# Fitting a nanobody to a nucleotidyltransferase domain

Let's begin with the surface our nanobody covers: a patch of beta strand, flanked by helices and edged by loops, where hydrophobic side chains lie among charged ones. It belongs to a polymerase beta nucleotidyltransferase domain-containing protein from Eubacteriales. The structures and binding changes we will discuss are a computational model's predictions, not laboratory observations.

Here is the target: MVYTLNQIQSMTIPVFKANGIVKAIIFGSYAKGIATEDSDIDICIDSQGKLKGLDFIGLSEDIRKKLQKEVDLIDITHIDNNSKVEQEIKNTGVIIYEV

And here is the starting nanobody: QVQLVESGGGLVQPGGSLRLSCVASGFTGGSIDANWFRQAPGKEREFVAGVIIKTNSLYYADSVKGRFTVSRDDAKNTVYLQMNSLKPEDTGVYYCKRYSTDPIRYLWGQGTQVTVSS

This is the structural model for those sequences.
Amino acid sequence: MVYTLNQIQSMTIPVFKANGIVKAIIFGSYAKGIATEDSDIDICIDSQGKLKGLDFIGLSEDIRKKLQKEVDLIDITHIDNNSKVEQEIKNTGVIIYEV
Amino acid sequence: QVQLVESGGGLVQPGGSLRLSCVASGFTGGSIDANWFRQAPGKEREFVAGVIIKTNSLYYADSVKGRFTVSRDDAKNTVYLQMNSLKPEDTGVYYCKRYSTDPIRYLWGQGTQVTVSS
Repeated sequence: MVYTLNQIQSMTIPVFKANGIVKAIIFGSYAKGIATEDSDIDICIDSQGKLKGLDFIGLSEDIRKKLQKEVDLIDITHIDNNSKVEQEIKNTGVIIYEV
Repeated sequence: QVQLVESGGGLVQPGGSLRLSCVASGFTGGSIDANWFRQAPGKEREFVAGVIIKTNSLYYADSVKGRFTVSRDDAKNTVYLQMNSLKPEDTGVYYCKRYSTDPIRYLWGQGTQVTVSS
């Protein structure tokens, strides 16, 4: 199944709120509109450094279970400046949640 | 070729130790994280331990805390899982998952079997 961005947004907002996330950005194939049934959902989050270790893993699992698809979750503070992944987020990213 | 290869699994008695290795090749931009997961037959895959590369932050599932240790050898592009005081419930296939930044994608290794049995 290939979700629309609106579907992903509506399904994940309660999870982001419950975990104190301040911003979430979809990037990659879903953001570019070229996702297939085999595509993972790529999400970059900002928790203002509040989501640590196991809580981050738990968030990733909660989203995967909600969507029934693999979710590639990364935290904005873990990304090196000027990396390819930072550029991909800047070039393709679509904000799906922001407080 | 971009890949992760796990090794170091085997059969060990309760109370024993094993060290798993996860070697990355083709990661030209490094990685954001390195995480160990495991899966026993008939069960869901579960998180074991991991590291965030930029901050060197280590984190462990409660079931392994104090018994397992994650470490790295960046010169060899290798992440280790030292498993001490092994229990039968640690039995499963252990997988390494790492986010490559160039090329951009998550990778899984093929897994290495760990069996803890008398």

Numbering runs sequentially along each chain, without an antibody scheme. I will always mark target residues as such; all others are the nanobody's.

At the start, all three binding loops take part. In CDR1, I32 rests on target I74 and H78. In CDR2, I52 and K54 meet that same histidine, while Y59 covers target G53 and I57. CDR3 stretches from the target strand at D72 to the target helix bearing K84, V85 and E88. The framework adds F47, against target L54 and I57, and R45, paired with target E70. Each round modifies the current lead and is judged against it.

## 1. Y106W

We enlarge a CDR3 ring with Y106W, and the variant underperforms in silico. Tyrosine lies against target D72 and I74 and hydrogen-bonds to the backbone of target L73. Tryptophan keeps that bond but loses touch with target I74, and although D33 now engages target H78, the larger ring seems to fit this strand less well. We keep tyrosine.

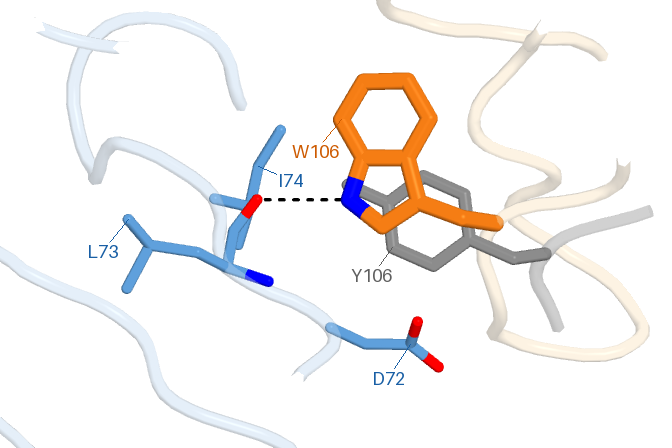
Y106W beside target D72, L73 and I74, with the old side chain in gray, the new one in orange and target residues in blue. Dashes in these pictures mark polar contacts in a single prediction; some don't hold up in repeat predictions, and the text doesn't count them.

## 2. I32V, K54Q, Y59R and Y99F

I32V, K54Q, Y59R and Y99F alter all three loops, and predicted binding is far weaker. The variant has no reliable placement, so we can only reason from the old contacts. It shortens a side chain on target I74, removes a charge near target H78, puts one beside hydrophobic target I57, and takes the hydroxyl off Y99. Any of these could matter, and none is kept.

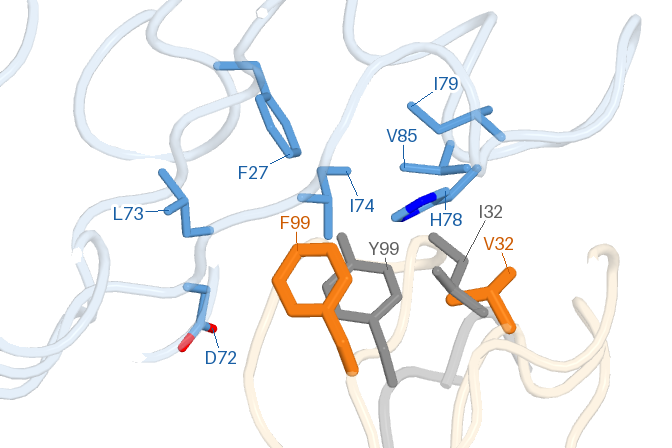
Y99F and I32V, laid onto the earlier design's pose, near target I74, H78 and V85.

## 3. K54R

With K54R in CDR2, the design performs about the same in silico. Lysine leans on target H78 and hydrogen-bonds to the backbone of target I79. Arginine still leans on the histidine, but bonds to the backbone of target T77 and forms a salt bridge with target D80. Either long, positive side chain apparently suits this loop, and lysine stays.

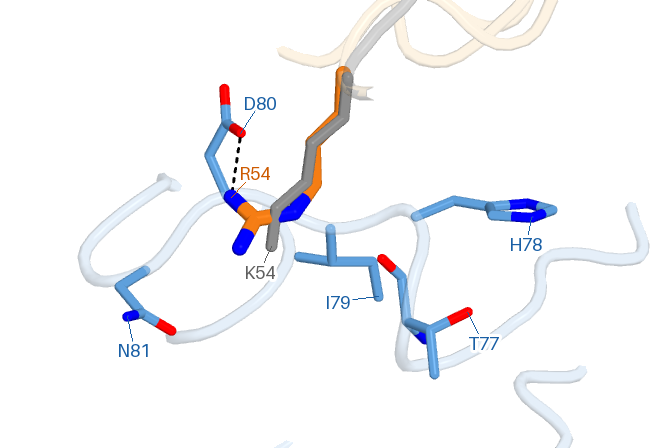
K54R alongside the target loop from T77 to N81.

## 4. S31T, I52F, S57E and T101V

Combine S31T, I52F, S57E and T101V, and the nanobody is predicted to bind far more tightly. In CDR2, I52 reaches only target H78, whereas phenylalanine also reaches target G53 and F56, plausibly because a broad ring can lie close to glycine and among aromatic neighbours. E57 gains a hydrogen bond to the backbone of target G53.

Position 31 in CDR1 still has no lasting contact, and V101 in CDR3 sits more loosely on target V85 than threonine does. This round alone cannot divide the credit. All four replacements enter the current lead.

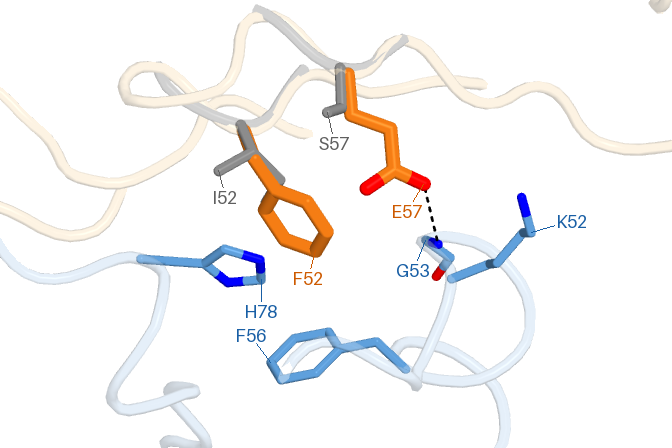
I52F and S57E with target K52, G53, F56 and H78.

## 5. I32D, K54T, Y99I and Y106R

Next come I32D, K54T, Y99I and Y106R, which together underperform by a wide margin in silico. No dependable complex emerges. Aspartate brings charge to a spot facing hydrophobic target I74, threonine lacks lysine's reach toward target I79, and the tyrosine rings along the target strand are gone. These are plausible costs that we cannot separate, and the lead stands.

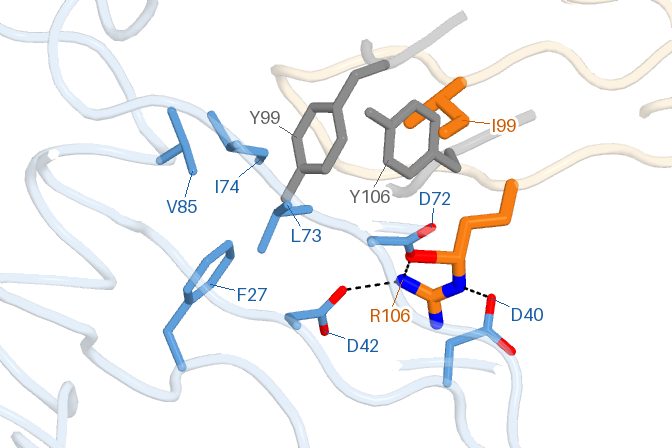
Y106R and Y99I near target D72, L73, I74 and V85.

## 6. F52N

On its own, F52N makes predicted binding far weaker. The CDR2 ring spanning target G53, F56 and H78 gives way to a small polar amide, and the model no longer settles on a trustworthy arrangement. That suggests the ring helps anchor the interface, so we retain it.

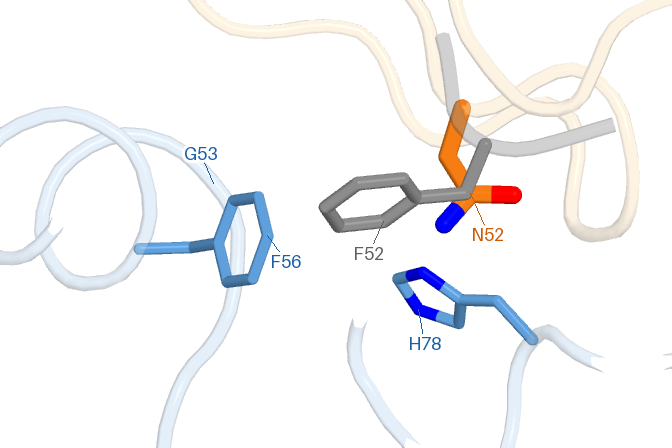
F52N facing target G53, F56 and H78.

## 7. K54H

The CDR2 replacement K54H underperforms the current lead in silico. Histidine remains against target H78 but trades the backbone bond at target I79 for a hydrogen bond to target D80. Since arginine is tolerated here, histidine may be too short or too weakly charged. Lysine remains.

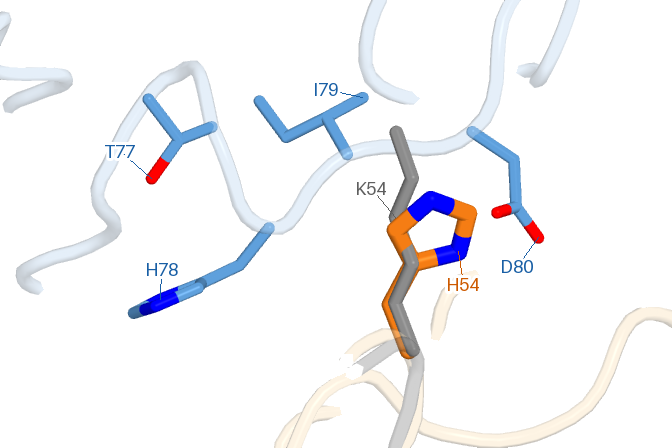
K54H next to target T77, H78, I79 and D80.

## 8. G30S

Give CDR1 a small side chain with G30S, and the design is predicted to bind more tightly. Glycine has no lasting contact, while serine hydrogen-bonds to target D80, whose carboxylate is a natural partner for a hydroxyl. Farther away, Y106 gains a backbone hydrogen bond to target D72. Both changes may help, and S30 joins the current lead.

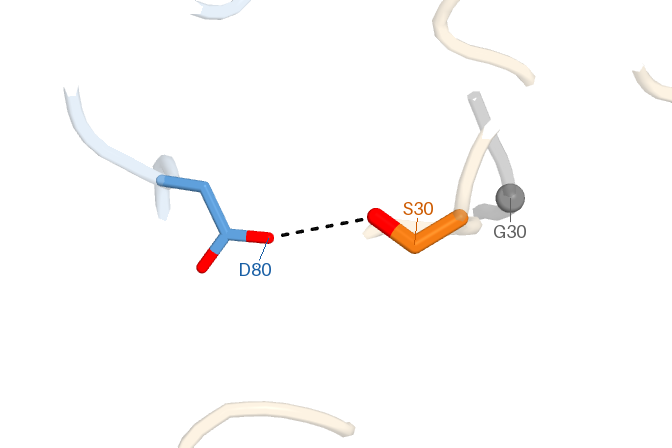
G30S beside target D80.

## 9. F52I

F52I restores the starting residue in CDR2, and the variant greatly underperforms in silico. Isoleucine holds on to target H78 but loses target G53 and F56. This isolates one replacement from round 4 and suggests that being hydrophobic is insufficient without the ring's reach. Phenylalanine stays.

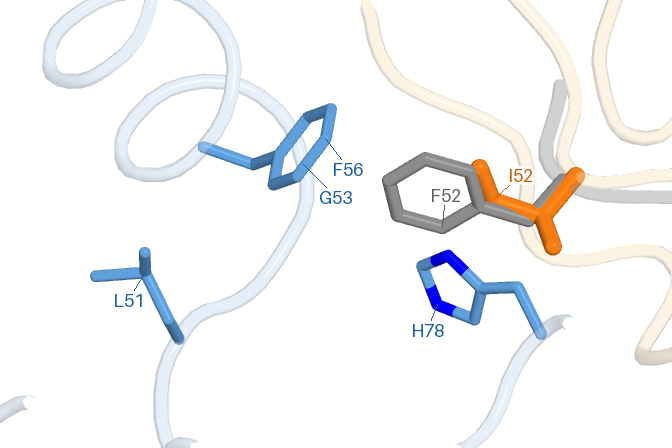
F52I among target L51, G53, F56 and H78.

## 10. N35Y

At the end of CDR1 we try N35Y, and predicted binding weakens sharply. Asparagine only grazes target I57; tyrosine presses against it. Meanwhile Y59 loses that same residue, and E57 loses its bond to target G53. The bulky ring may be displacing CDR2. R45 gains salt bridges with target E61 and E70, though it also nears positive target R64. We keep asparagine.

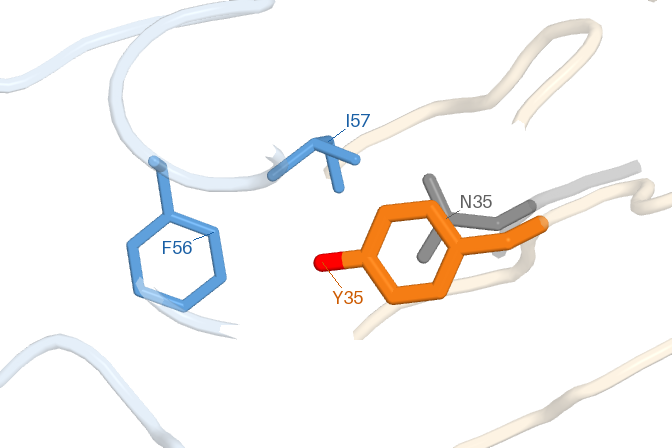
N35Y with target F56 and I57.

## 11. N35Q, Y59F, Y99L and V101T

The combination of N35Q, Y59F, Y99L and V101T is predicted to bind more weakly. Locally, little looks amiss: F59 and L99 keep their predecessors' partners, while Q35 and T101 settle onto target I57 and V85, respectively. Elsewhere, the framework gains salt bridges, but I32 leaves target I74, D102 stops resting on target K84, and Y106 loses its backbone bond to target D72. Those losses may explain the result, though no single replacement can be blamed. None carries forward.

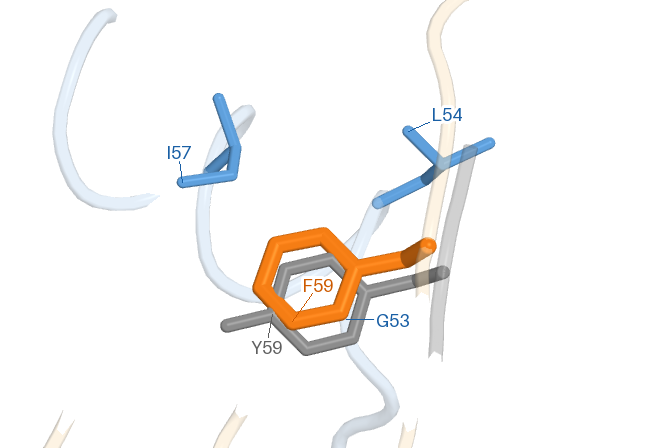
Y59F near target G53, L54 and I57.

## 12. F52S

With F52S in CDR2, the nanobody is predicted to bind far more weakly. Serine merely brushes target H78 and reaches neither target G53 nor F56. Its neighbours K54 and E57 also lose their bonds to the target backbone, so the ring may help seat the whole loop. New framework salt bridges appear unable to compensate, and the lead is unchanged.

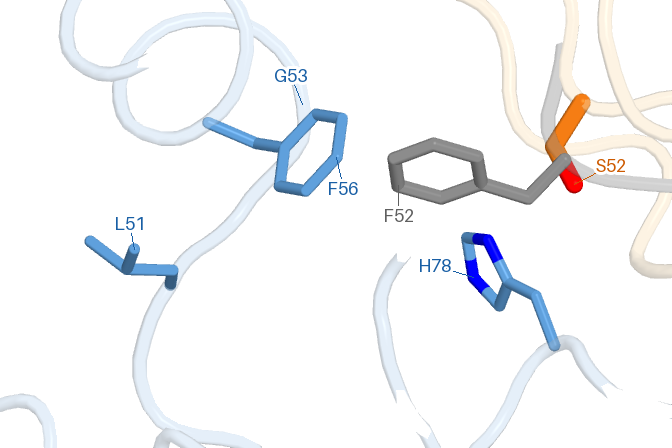
F52S with target L51, G53, F56 and H78.

## 13. Y106S

Shrinking a CDR3 side chain through Y106S gives a variant that underperforms in silico. Serine hydrogen-bonds to target D40 and D72, but gives up tyrosine's packing and its bond to target L73. I32, K54 and Y99 lose contacts too. Taken with the tryptophan result, this suggests that tyrosine's size and shape suit the strand, and we keep it.

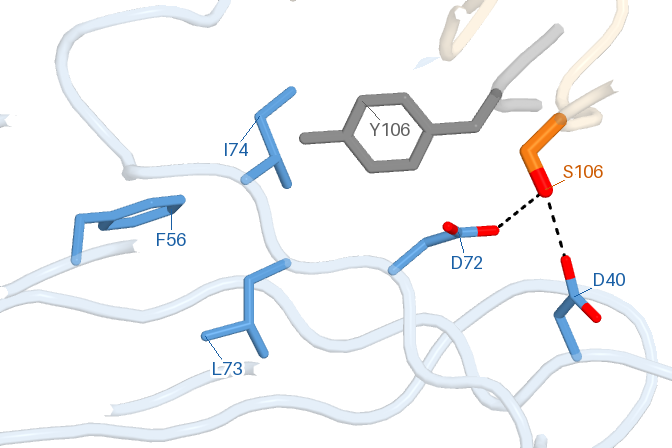
Y106S near target D40, D72, L73 and I74.

## 14. S30G, F52I, S100D and Y106E

Together, S30G, F52I, S100D and Y106E leave predicted binding much weaker. The complex is too uncertain for us to read new contacts. We have removed the serine that bonds to target D80 and repeated F52I, which is costly even alone. CDR3 also gains acidic residues, and E106 could repel target D72. The set is dropped.

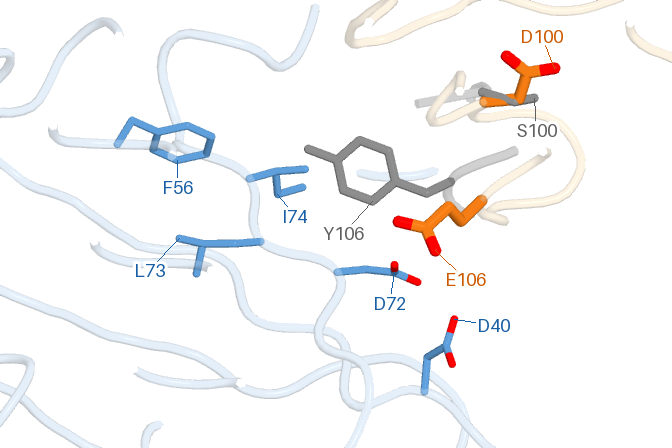
Y106E and S100D with target D40, F56, D72, L73 and I74.

## 15. R105E

R105E reverses a charge in CDR3 and underperforms in silico. Arginine only skims target D72; glutamate has no lasting contact, and neighbouring Y106 loses its backbone bond to that aspartate. Even a lightly touching residue may matter when its charge complements the surface nearby. Arginine stays.

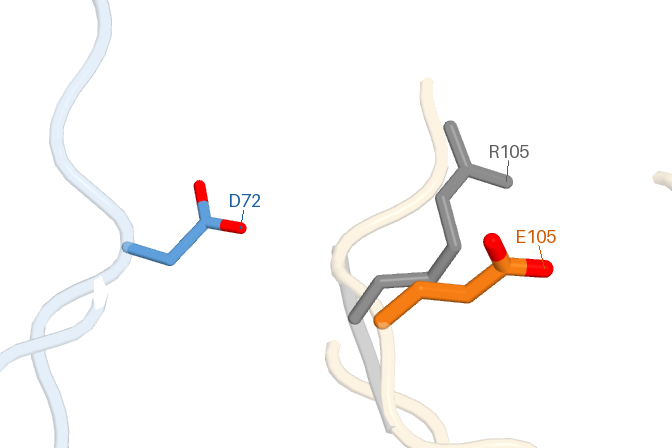
R105E beside target D72.

## 16. K54H

K54H returns, now with S30 present, and is again predicted to bind more weakly. Lysine's contact with target H78 and bond to target I79 give way to glancing encounters with target T77, H78 and D80. The details differ from round 7, but both point toward a long, positive side chain, so we keep lysine.

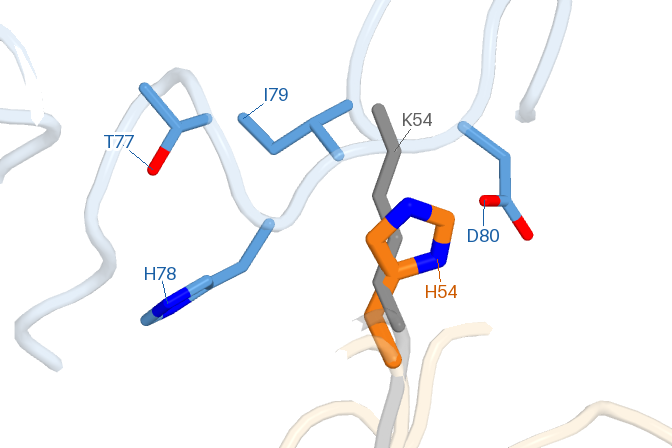
K54H by the target loop from T77 to D80.

## 17. P103E

The CDR3 replacement P103E outperforms the current lead in silico. Neither proline nor glutamate makes a lasting target contact. Elsewhere, T55 settles against target H78 and V101 against target V85, while D102 loses its salt bridge with target K84 and R45 approaches positive target R64. Removing proline may let the loop adjust, but these mixed contacts do not clearly explain the gain. E103 is carried forward.

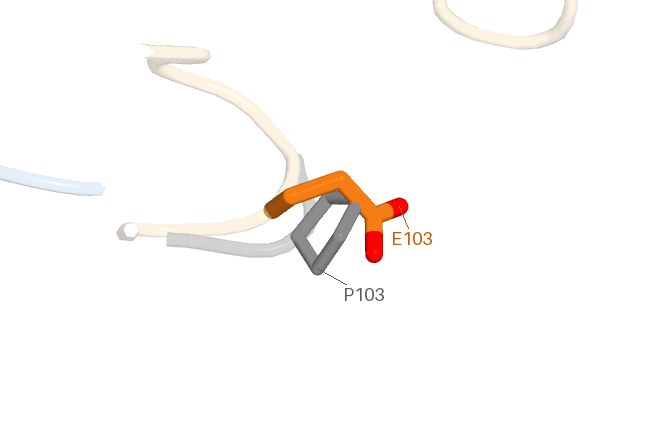
P103E, with no target residue near enough to be drawn.

## 18. N35V, E57P, Y59R and Y99V

With N35V, E57P, Y59R and Y99V, the variant underperforms heavily in silico. It finds no convincing position on the target. Proline could disturb CDR2 and its bond to target G53, arginine replaces the ring on target I57, and V99 offers less surface to target I74 and V85. We cannot separate these effects from that of V35, and none is kept.

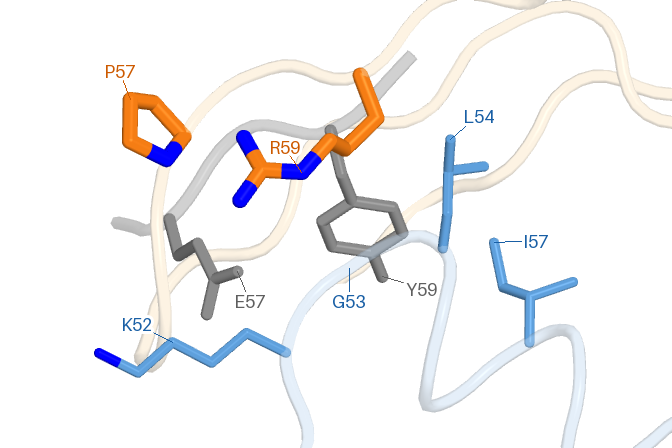
Y59R and E57P near target K52, G53, L54 and I57.

## 19. D33N

D33N removes a charge from CDR1 and leaves predicted binding essentially unchanged. Both side chains only graze target F56, which may be why the charge matters little. Y106 adds packing against target L73 without evident benefit, so aspartate stays.

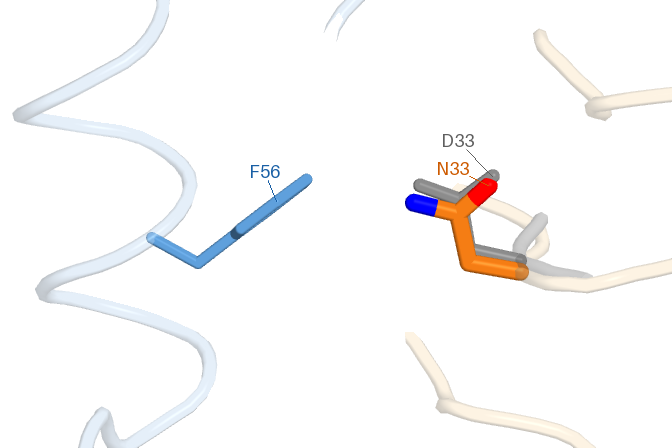
D33N beside target F56.

## What this target wants from a binder

The best design is the lead from round 17, carrying G30S, S31T, I52F, S57E, T101V and P103E. It is predicted to bind far more tightly than the starting nanobody, and its interface is modelled with confidence.

Here is its sequence: QVQLVESGGGLVQPGGSLRLSCVASGFTGSTIDANWFRQAPGKEREFVAGVFIKTNELYYADSVKGRFTVSRDDAKNTVYLQMNSLKPEDTGVYYCKRYSVDEIRYLWGQGTQVTVSS

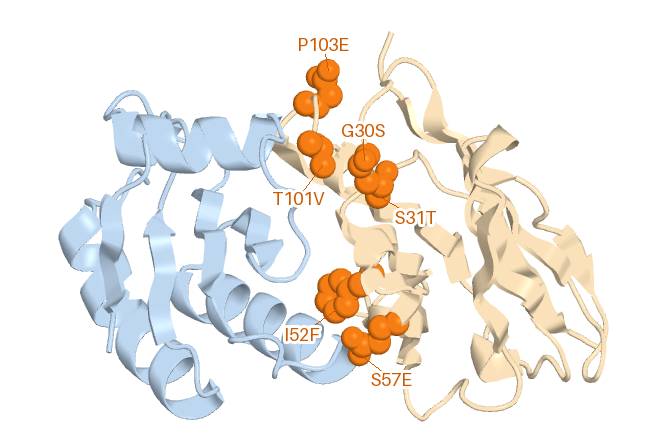
The whole final complex, with the target in pale blue, the nanobody in pale orange and side chains that differ from the start as orange spheres.

Most clearly, the predictions favor an aromatic ring at position 52, spanning target G53, F56 and H78; isoleucine, asparagine and serine all fall far short of phenylalanine. They favor a long, positive side chain at 54 beside target H78, and tyrosine at 106 along target D72 and L73. At the edges, they prefer serine at 30, arginine over glutamate at 105, and, for less clear reasons, glutamate over proline at 103.

The modelled interface also relies on hydrophobic cover: I32 and Y99 on target I74, F47 and Y59 on target I57, and I104 on target V85. None of these is varied alone, so their individual needs are less certain.

Finally, the predictions argue against a bulky ring at 35, histidine at 54, and replacing several established contacts at once. They also caution against trusting a new salt bridge or hydrogen bond by itself. On this target, an added contact tends to be favored only when the packing around it survives.